Side-chain swaps in an antibody Fv against a DUF1653 domain-containing protein

The target was a DUF1653 domain-containing protein: MKMVAPTHPRPGPYRHYKGGLYTVICVGRHSETEEWLVTYRSEAKGDYWVRPLEMWMEQVEGVPRFTPIDVP

The starting Fv, with each chain numbered sequentially, was: VH: QVQLVQSGAEVKKPGASVKVSCKASGYTFTGGSIHWVRQAPGQGLEWIGYIYPYLGKTYYNQKFKNRVTMTRDTSTSTAYMELSRLRSEDTAVYYCARYGPPSGEPTFGFAIWGQGTTLTVSS VL: DIQMTQSPSSLSASVGDRVTITCKASQSVTLYGLDLLNWYQQKPGKAPKLLIYAASTLQSGVPSRFSGSGSGTDFTLTISPVQAEDFATYYCQQTYGNPLTFGAGTKLELK

A model of the two together, with the target as the first chain:
């Protein structure tokens, strides 16, 4: 079966490189531009944010902007 | 048809500047970054940087940071790369490329390339 | 910067051969378990063409005789069997971190 949506980032908890905690909800497409966007929630504030997938995946000064939090 | 069409060949003297255009068609221009890559004669590929057209965010390879400027005109769906203070070692083919395809699965690579723009820098 | 070392720099092959090209990154290019390593084919006078992304995923429209393998720092492009149209230069590229970097290339020539 052909994948229509990206497999990454997977939904679940992530740590921002400055230490903040976030939860990826989903990855979807902008309805007009067709750009892939990551929808995520700030665990500190409970509000929702959207960021282009390309920017989500970027390194900031040699470290990932967001790192998944592995659950044992 | 999704494509990137670049401006024509340029011949410049050392110390001059060049501005290369890259016109996007067949997809929504603001929906993904445009990267610039160059290739000197007989050499490999060298990444220059990108522009993200929505707000014009740029990131430049530090090698070029003081000499390169990337801009875009969203009304014409065109990205531009300007390289200043040209040297003979800037002689190369300059490509624009789109990160990922405009639709379908993200590839995390350069799925669509312009045809290239030849720059010759000589006295 | 992440340096990408390709080997060999050139090789000769006949139609029907199996060839392998290696690419080594100076540090891991894996993010979220995804290997951010691509392979391109380039013919003289033409722009590069994306063959393989995410180390092993074949780009749409690319023949299945091309395959990619490896993870972390060590990656391989395999062409089996080589066809006449496959004589070209091949580049690996990492998109893990800026600056994005390519290997120096591997030229595949007819023996």
């Amino acid at each position: 079966m052909k994948m229509v949506a990206p497999t990454h980032p997977r939904p679940g908890p992530y740590r921002h490189y400055k230490g903040g905690l976030y939860t990826v909800i989903c990855v979807g497409r902008h309805s007009e531009t067709e750009e892939w966007l990551v929808t995520y929630r700030s665990e500190a504030k409970g509000d929702y944010w959207v960021r282009p997938l390309e920017m989500w995946m970027e390194q900031v000064e040699g470290v990932p902007r967001f790192t998944p939090i592995d659950v044992p | 048809q999704v494509q990137l069409v670049q401006s024509g060949a340029e011949v410049k003297k050392p110390g001059a500047s060049v501005k290369v255009s890259c016109k996007a068609s067949g997809y929504t221009f603001t929906g993904g970054s445009i990267h610039w890559v160059r290739q000197a004669p007989g050499q490999g590929l060298e990444w220059i940087g990108y522009i993200y057209p929505y707000l014009g965010k740029t990131y430049y390879n530090q090698k070029f940071k003081n000499r390169v400027t990337m801009t875009r005109d969203t009304s014409t769906s065109t990205a531009y790369m300007e390289l200043s203070r040209l040297r003979s070692e800037d002689t190369a083919v300059y490509y624009c490329a789109r990160y990922g395809p405009p639709s379908g699965e993200p590839t995390f690579g350069f799925a669509i390339w312009g045809q290239g723009t030849t720059l010759t820098v000589s006295s | 910067d992440i340096q990408m070392t390709q080997s060999p720099s050139s090789l000769s092959a006949s139609v029907g051969d199996r060839v392998t090209i290696t690419c080594k990154a100076s540090q891991s290019v894996t993010l979220y378990g995804l290997d951010l390593l691509n392979w391109y084919q380039q013919k003289p006078g033409k722009a590069p063409k994306l063959l393989i992304y995410a180390a092993s995923t074949l780009q749409s429209g690319v023949p299945s005789r091309f395959s990619g393998s490896g993870s972390g720092t060590d990656f391989t492009l395999t062409i089996s069997p080589v066809q006449a149209e496959d004589f070209a230069t091949y580049y690996c590229q990492q998109t893990y971190g800026n600056p994005l970097t390519f290997g120096a290339g591997t030229k595949l020539e007819l023996k």

All structures and binding effects here were predicted by computation, and experiments might show otherwise.

1. Light Asn98Ser, in CDR-L3, was predicted to be damaging. The asparagine had only grazed target Glu58, and the serine variant could not be placed reliably on the target. So faint an original contact did little to explain the loss. The starting Fv remained the best design so far.

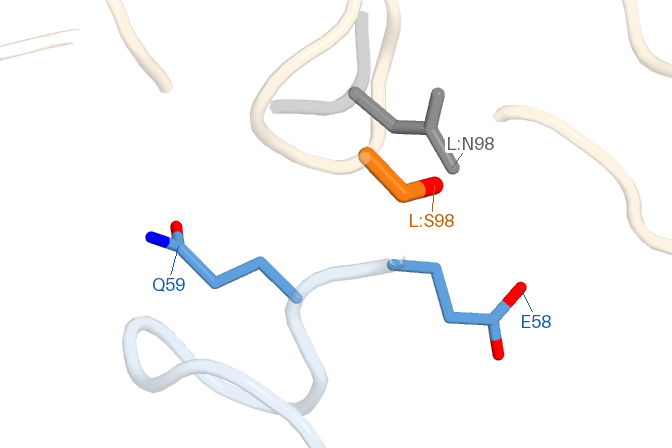
Light Asn98Ser beside target Glu58 and Gln59, with the old side chain gray, the new one orange and target residues blue, as in all close-ups. Only one of the repeated predictions is pictured each time, with dashes for its possible hydrogen bonds; the text counts only contacts that most of the models share.

2. Heavy Tyr54Ala/Leu55Ala with light Leu34Val left computed binding about level. Neither heavy position, in CDR-H2, held a steady contact before or after. In CDR-L1, Leu34 had rested against target His8, which the shorter valine scarcely reached. Elsewhere, heavy Ser33 gained a backbone hydrogen bond to target Glu54 and heavy Tyr50 packed against target Glu58, while light Tyr32 lost its packing with target Phe66. The bulky CDR-H2 side chains seemed dispensable in this setting, but the swaps were not kept.

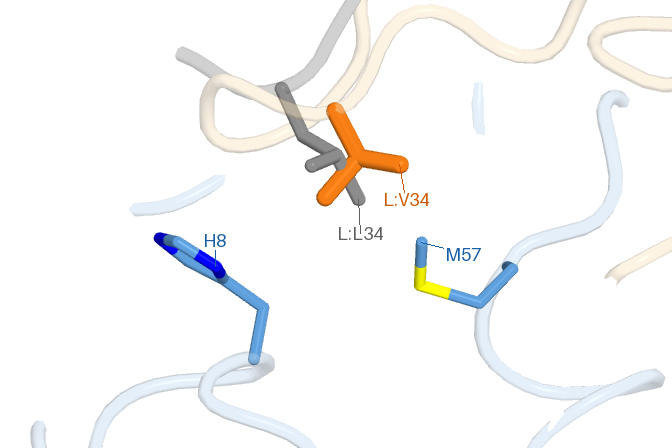
Light Leu34Val with target His8 and Met57.

3. Heavy Gly31Asp, in CDR-H1, underperformed in silico. The glycine had lain just within reach of target Thr33 and Glu35, and the variant gave no dependable binding geometry. With target Glu32 and Glu34 in the same stretch, an added carboxylate may have been repelled, or there may have been little room for any side chain. Glycine stayed.

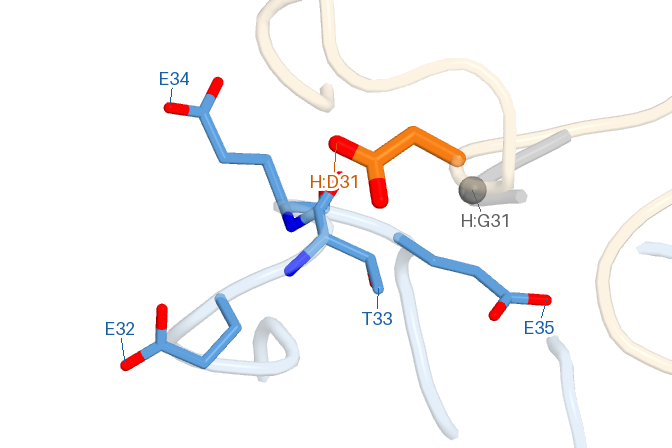
Heavy Gly31Asp, laid onto the earlier design's pose, with target Glu32, Thr33, Glu34 and Glu35.

4. Heavy Thr107Ile, in CDR-H3, was predicted to stabilize the complex. Neither residue touched the target consistently. Heavy Ser33 gained a backbone hydrogen bond to target Glu54 and light Tyr32 lost its packing with target Phe66, but the same shifts had accompanied no benefit in variant 2. The contacts therefore left the gain unexplained, although a more hydrophobic side chain might have supported the loop's shape. This variant became the best design so far.

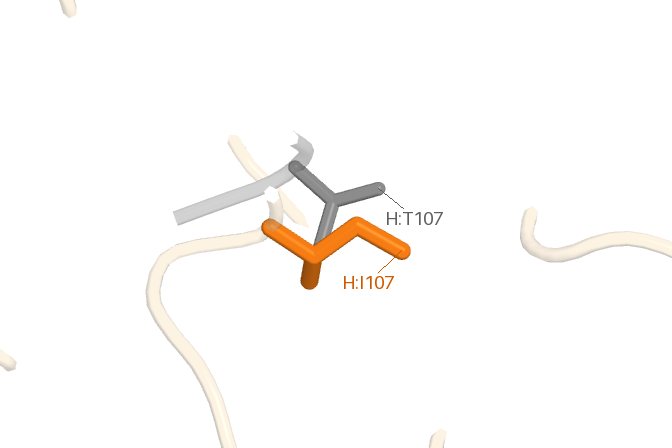
Heavy Thr107Ile, with no target residue near enough to be drawn.

5. With heavy Glu105Asn, also in CDR-H3, the modelled interaction got weaker. The glutamate had brushed target Val4 and Trp36, whereas the shorter, neutral asparagine formed a hydrogen bond to the backbone of Val4. The contacts did not account for the decline, a reminder that an added hydrogen bond need not improve a design. The swap was set aside.

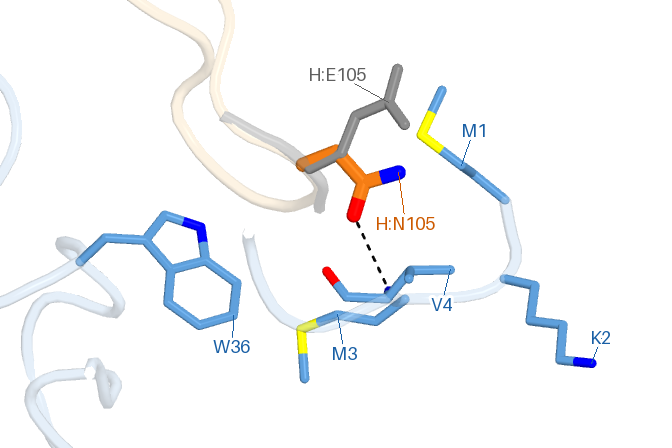
Heavy Glu105Asn with target Met1, Lys2, Met3, Val4 and Trp36.

6. Light Tyr32Asp, in CDR-L1, was predicted to be severely damaging. The tyrosine had nestled among target His8, Tyr14, Trp56, Met57 and Pro68. It had also hydrogen-bonded to target Trp56, to the backbone of target Phe66 and, through its own backbone, to His8. No trustworthy pose emerged with aspartate. A small, charged side chain probably could neither fill this largely aromatic and hydrophobic pocket nor repay the cost of shedding its water. Tyrosine was retained.

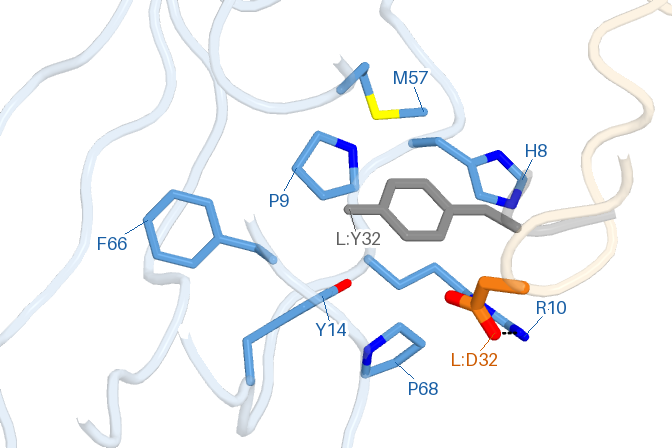
Light Tyr32Asp among target His8, Pro9, Arg10, Tyr14, Met57, Phe66 and Pro68.

7. Heavy Ile107Leu sent computed binding down. Like isoleucine, leucine made no lasting contact with the target, so the interface offered no direct explanation. Because the two are isomers of similar hydrophobicity, the preference may have reflected how their shapes fitted within CDR-H3. Isoleucine stayed in place.

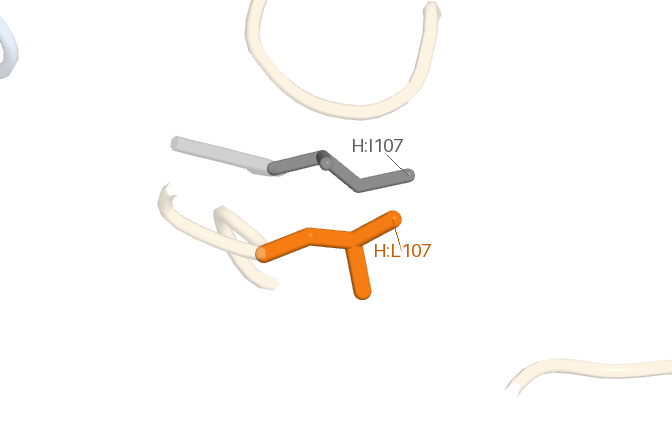
Heavy Ile107Leu, with no target residue close enough to appear.

8. Heavy Tyr99Pro was predicted to destabilize the complex greatly. From the base of CDR-H3, the tyrosine had leaned against target Glu54, while the proline variant's placement was uncertain. Proline restricts the backbone and lacks an amide hydrogen, so it may have distorted the loop that presented heavy Pro106 and Phe108 to the target. The swap was dropped.

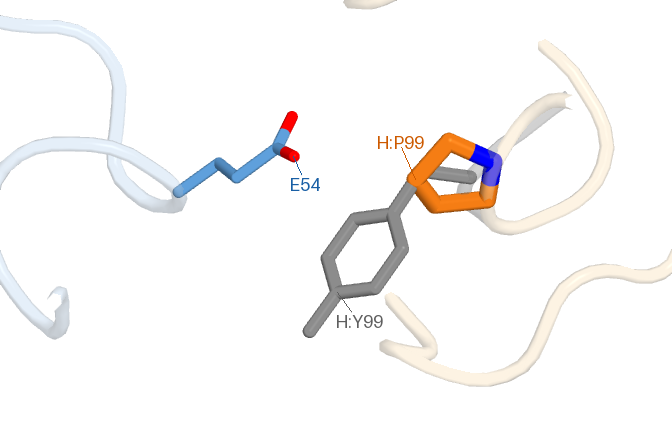
Heavy Tyr99Pro beside target Glu54.

9. Heavy Thr28Arg/Tyr54Ser/Glu105Asn outperformed the best design so far by a wide margin in silico. Thr28 had packed against target Thr33 alone, whereas the longer arginine also reached target Glu34 and hydrogen-bonded to the backbone of target Glu32, bringing positive charge to an acidic stretch. Where Tyr54 had made no steady contact, the small serine sat against target Glu35 and hydrogen-bonded to it. Asn105 replaced the glutamate's glancing contacts by packing against target Val4 and bonding to its backbone. Heavy Thr30 and Gly31 also gained hydrogen bonds to the backbone of target Thr33, while heavy Gly104 lost its bond to target Trp36. No single swap could be credited, although the setback with Glu105Asn alone suggested that the others, or the combination, mattered. All three were carried forward.

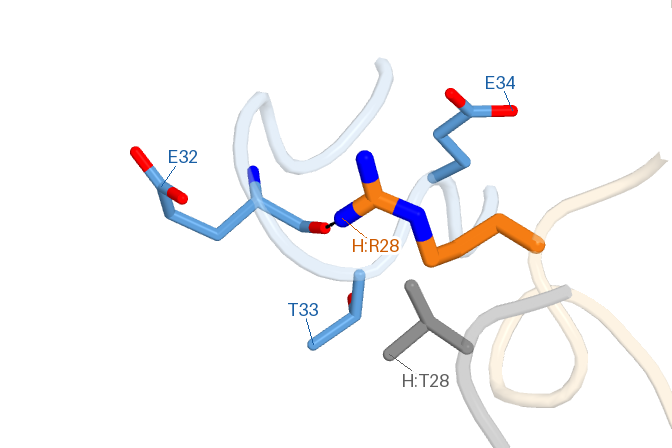
Heavy Thr28Arg with target Glu32, Thr33 and Glu34.

10. With heavy Gly31Ile, the modelled interaction got much weaker. Isoleucine packed against target Thr33 and Glu35, but the glycine's backbone-to-backbone hydrogen bond with Thr33 disappeared. Heavy Thr30 also let go of target Thr33, and heavy Arg28 of target Glu34. Heavy Lys57 came near the like-charged target Arg65, although heavy Gly104 regained its bond to target Trp36. Together with the aspartate variant, this suggested that a side chain here obstructed the close approach of CDR-H1. Glycine was kept.

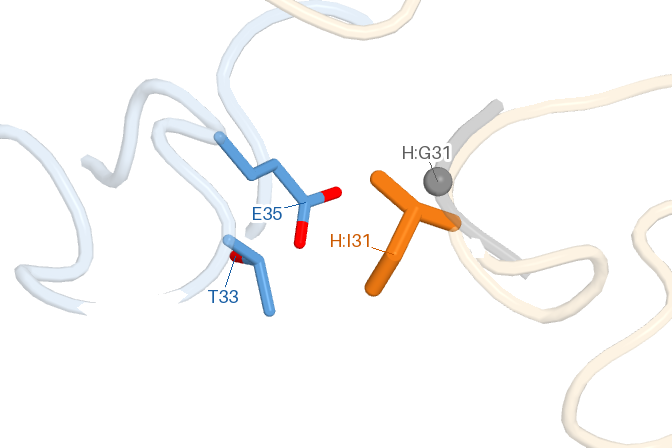
Heavy Gly31Ile, with the old binder laid onto the new pose, beside target Thr33 and Glu35.

11. Heavy Tyr99Arg was predicted to be advantageous. Arginine only skimmed target Glu54, against which the tyrosine had packed, and no salt bridge appeared. Further along CDR-H3, Gly104 recovered its backbone hydrogen bond to target Trp36, and Asn105 paired backbone to backbone with target Val4 while shifting its packing from Val4 to target Pro6. Heavy Pro106 and Phe108 lost packing with target Pro6 and Leu53, respectively. The benefit may have come from this resettling of the loop, or from longer-range attraction to the acidic surface. The variant became the best design so far.

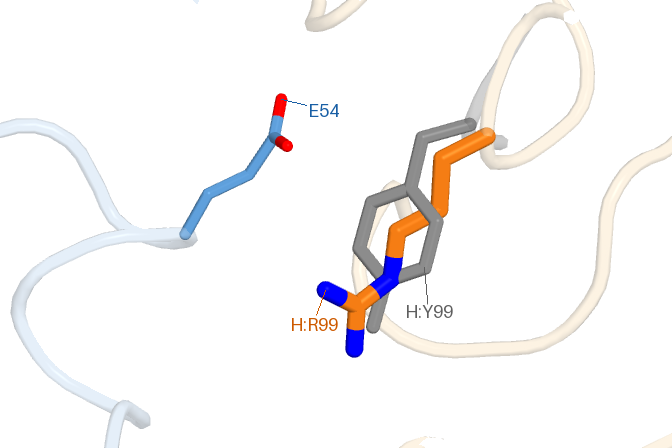
Heavy Tyr99Arg beside target Glu54.

12. For heavy Thr30Ser/Gly32Lys with light Tyr96Thr, computed binding went down sharply. Heavy Thr30 had packed against target Thr33 and bonded to its backbone, whereas serine merely grazed target Glu35. Heavy Lys32, like the glycine, hardly touched target Glu54. In CDR-L3, Thr96 kept the backbone hydrogen bond to target Gln59 but lost the tyrosine's side-chain bond and packing. Backbone bonds from heavy Gly31 and Gly104 also vanished, and gains that included a salt bridge between heavy Arg28 and target Glu34 evidently did not compensate. The loss could not be assigned to any one swap, and none was kept.

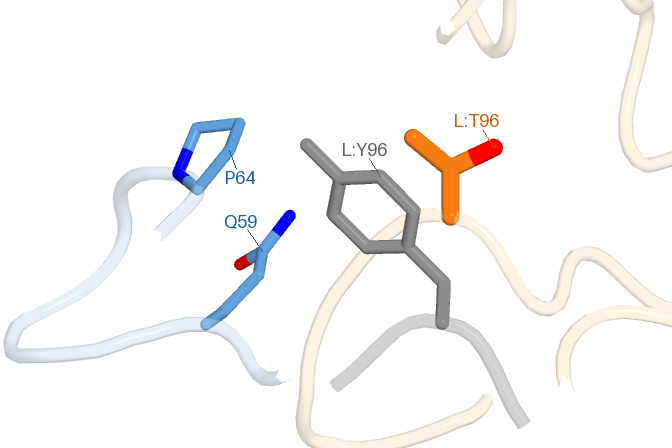
Light Tyr96Thr with target Gln59 and Pro64.

13. Heavy Tyr52Phe, in CDR-H2, was predicted to be highly damaging. The tyrosine had hydrogen-bonded to target Glu35 and lain against target Glu35, Pro52, Glu54 and Met55. Phenylalanine held on to Glu54 and Met55 only, and heavy Leu55 lost its own contact with target Met55. Since the rings differ by just a hydroxyl, that group probably both satisfied the carboxylate and positioned the ring. Tyrosine remained.

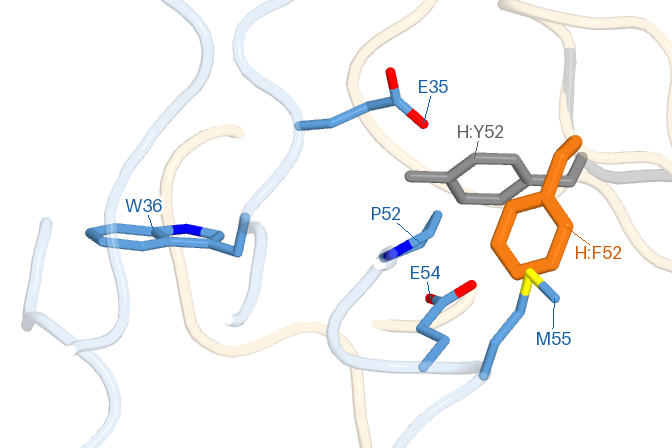
Heavy Tyr52Phe with target Glu35, Trp36, Pro52, Glu54 and Met55.

14. Heavy Arg99Trp underperformed in silico. Tryptophan restored packing against target Glu54, and CDR-H3 rearranged. Among other shifts, heavy Asn105 lost its backbone pairing with target Val4, and heavy Phe108 replaced Ile107 against target Met57. Both aromatic residues tried here had now trailed arginine, which suggested that charge or loop conformation counted for more than direct packing. Arginine was retained.

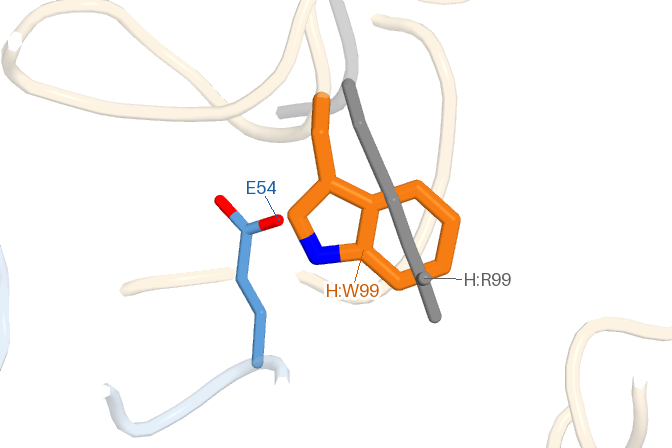
Heavy Arg99Trp beside target Glu54.

15. Light Tyr32Phe was predicted to destabilize the complex. The ring still occupied the pocket lined by target His8, Tyr14, Trp56, Met57 and Pro68, but the hydrogen bonds to target Trp56 and the backbone of target Phe66 were gone. Heavy Asn105 also lost its pairing with target Val4, and light Tyr96 its side-chain bond to target Gln59. The penalty was milder than with aspartate, implying that ring and hydroxyl each contributed. The swap was not adopted.

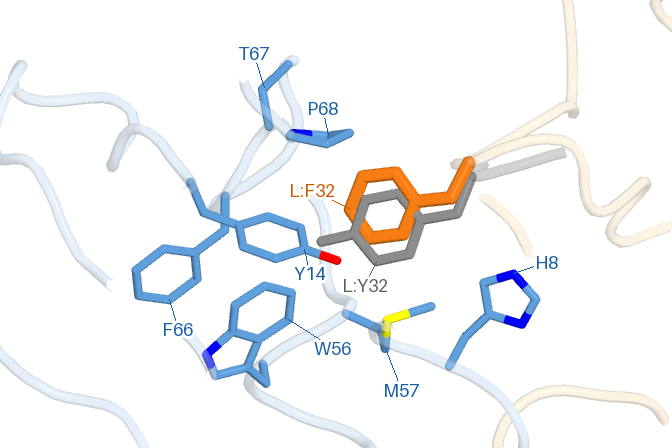
Light Tyr32Phe among target His8, Tyr14, Trp56, Met57, Phe66, Thr67 and Pro68.

16. Light Leu34Gln was predicted to be tolerated, with no clear change in binding. Glutamine lay against target His8 as leucine had, although heavy Asn105 lost its backbone pairing with target Val4. Valine had also been accommodated within variant 2, so this CDR-L1 position appeared undemanding about size and polarity. The best design so far kept leucine.

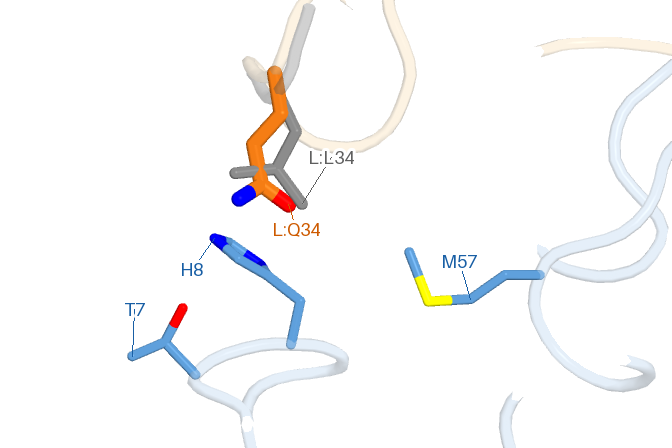
Light Leu34Gln with target Thr7, His8 and Met57.

17. With light Asn98Lys, the modelled interaction stayed about as strong. The asparagine by now hydrogen-bonded to target Glu58, and lysine turned that contact into a salt bridge. Meanwhile, heavy Gly104 and Pro106 lost their contacts with target Trp36, and heavy Asn105 its pairing with target Val4. Those losses may have offset the ion pair, or the pair may have offered little over the neutral bond. Asparagine stayed.

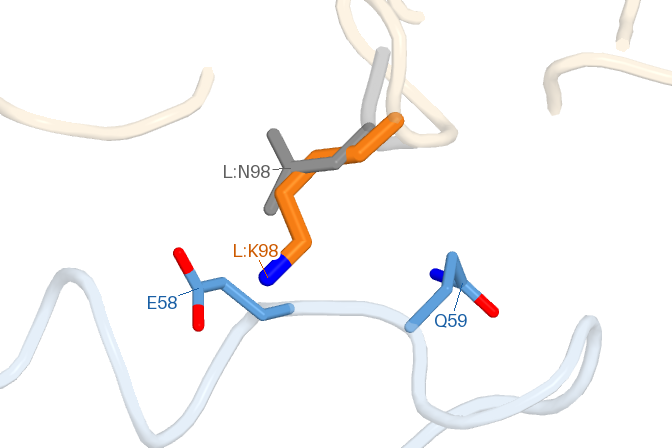
Light Asn98Lys beside target Glu58 and Gln59.

The best design overall was variant 11, which was predicted to bind far better than the starting Fv. It carried heavy Thr28Arg/Tyr54Ser/Tyr99Arg/Glu105Asn/Thr107Ile and an unchanged light chain: VH: QVQLVQSGAEVKKPGASVKVSCKASGYRFTGGSIHWVRQAPGQGLEWIGYIYPSLGKTYYNQKFKNRVTMTRDTSTSTAYMELSRLRSEDTAVYYCARRGPPSGNPIFGFAIWGQGTTLTVSS VL: DIQMTQSPSSLSASVGDRVTITCKASQSVTLYGLDLLNWYQQKPGKAPKLLIYAASTLQSGVPSRFSGSGSGTDFTLTISPVQAEDFATYYCQQTYGNPLTFGAGTKLELK

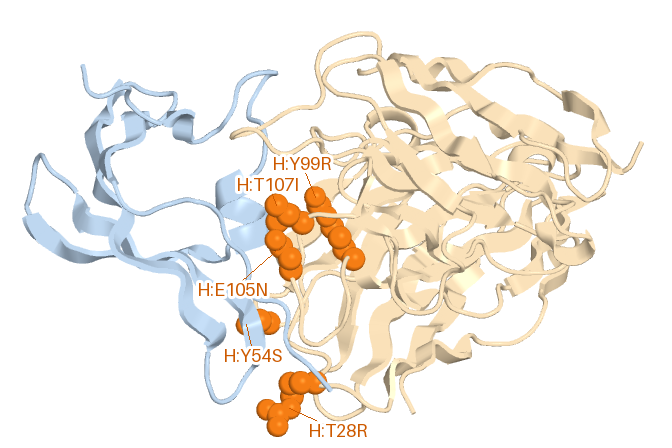
The whole final complex, with the target pale blue, the binder pale orange and side chains that differ from the start as orange spheres.

Against this target, the predictions favored tyrosines that used both ring and hydroxyl. Light Tyr32 filled the pocket around target Tyr14, Trp56 and Met57, and heavy Tyr52 spanned target Glu35 and the helix bearing Glu54 and Met55. Even phenylalanine lowered computed binding at either position.

Along the acidic stretch from target Glu32 to Glu35, the models favored a close approach with hydrogen-bond donors. This came with heavy Arg28 and Ser54, tested only alongside Asn105, together with Thr30 and a glycine at heavy position 31. In CDR-H3, they preferred arginine to aromatic residues at position 99, and isoleucine to threonine or leucine at position 107, which ended up against target Met57. Heavy Ser33, Tyr50 and Pro106 and light Tyr96 also supported the final interface, though none was tested alone.

Light position 34 allowed some latitude, and light position 98 accepted asparagine or lysine opposite target Glu58 but did less well with serine. The predictions argued against adding a side chain at heavy position 31, placing proline at the base of CDR-H3, putting an acidic residue in the aromatic pocket, or giving up backbone hydrogen bonds for extra side-chain packing.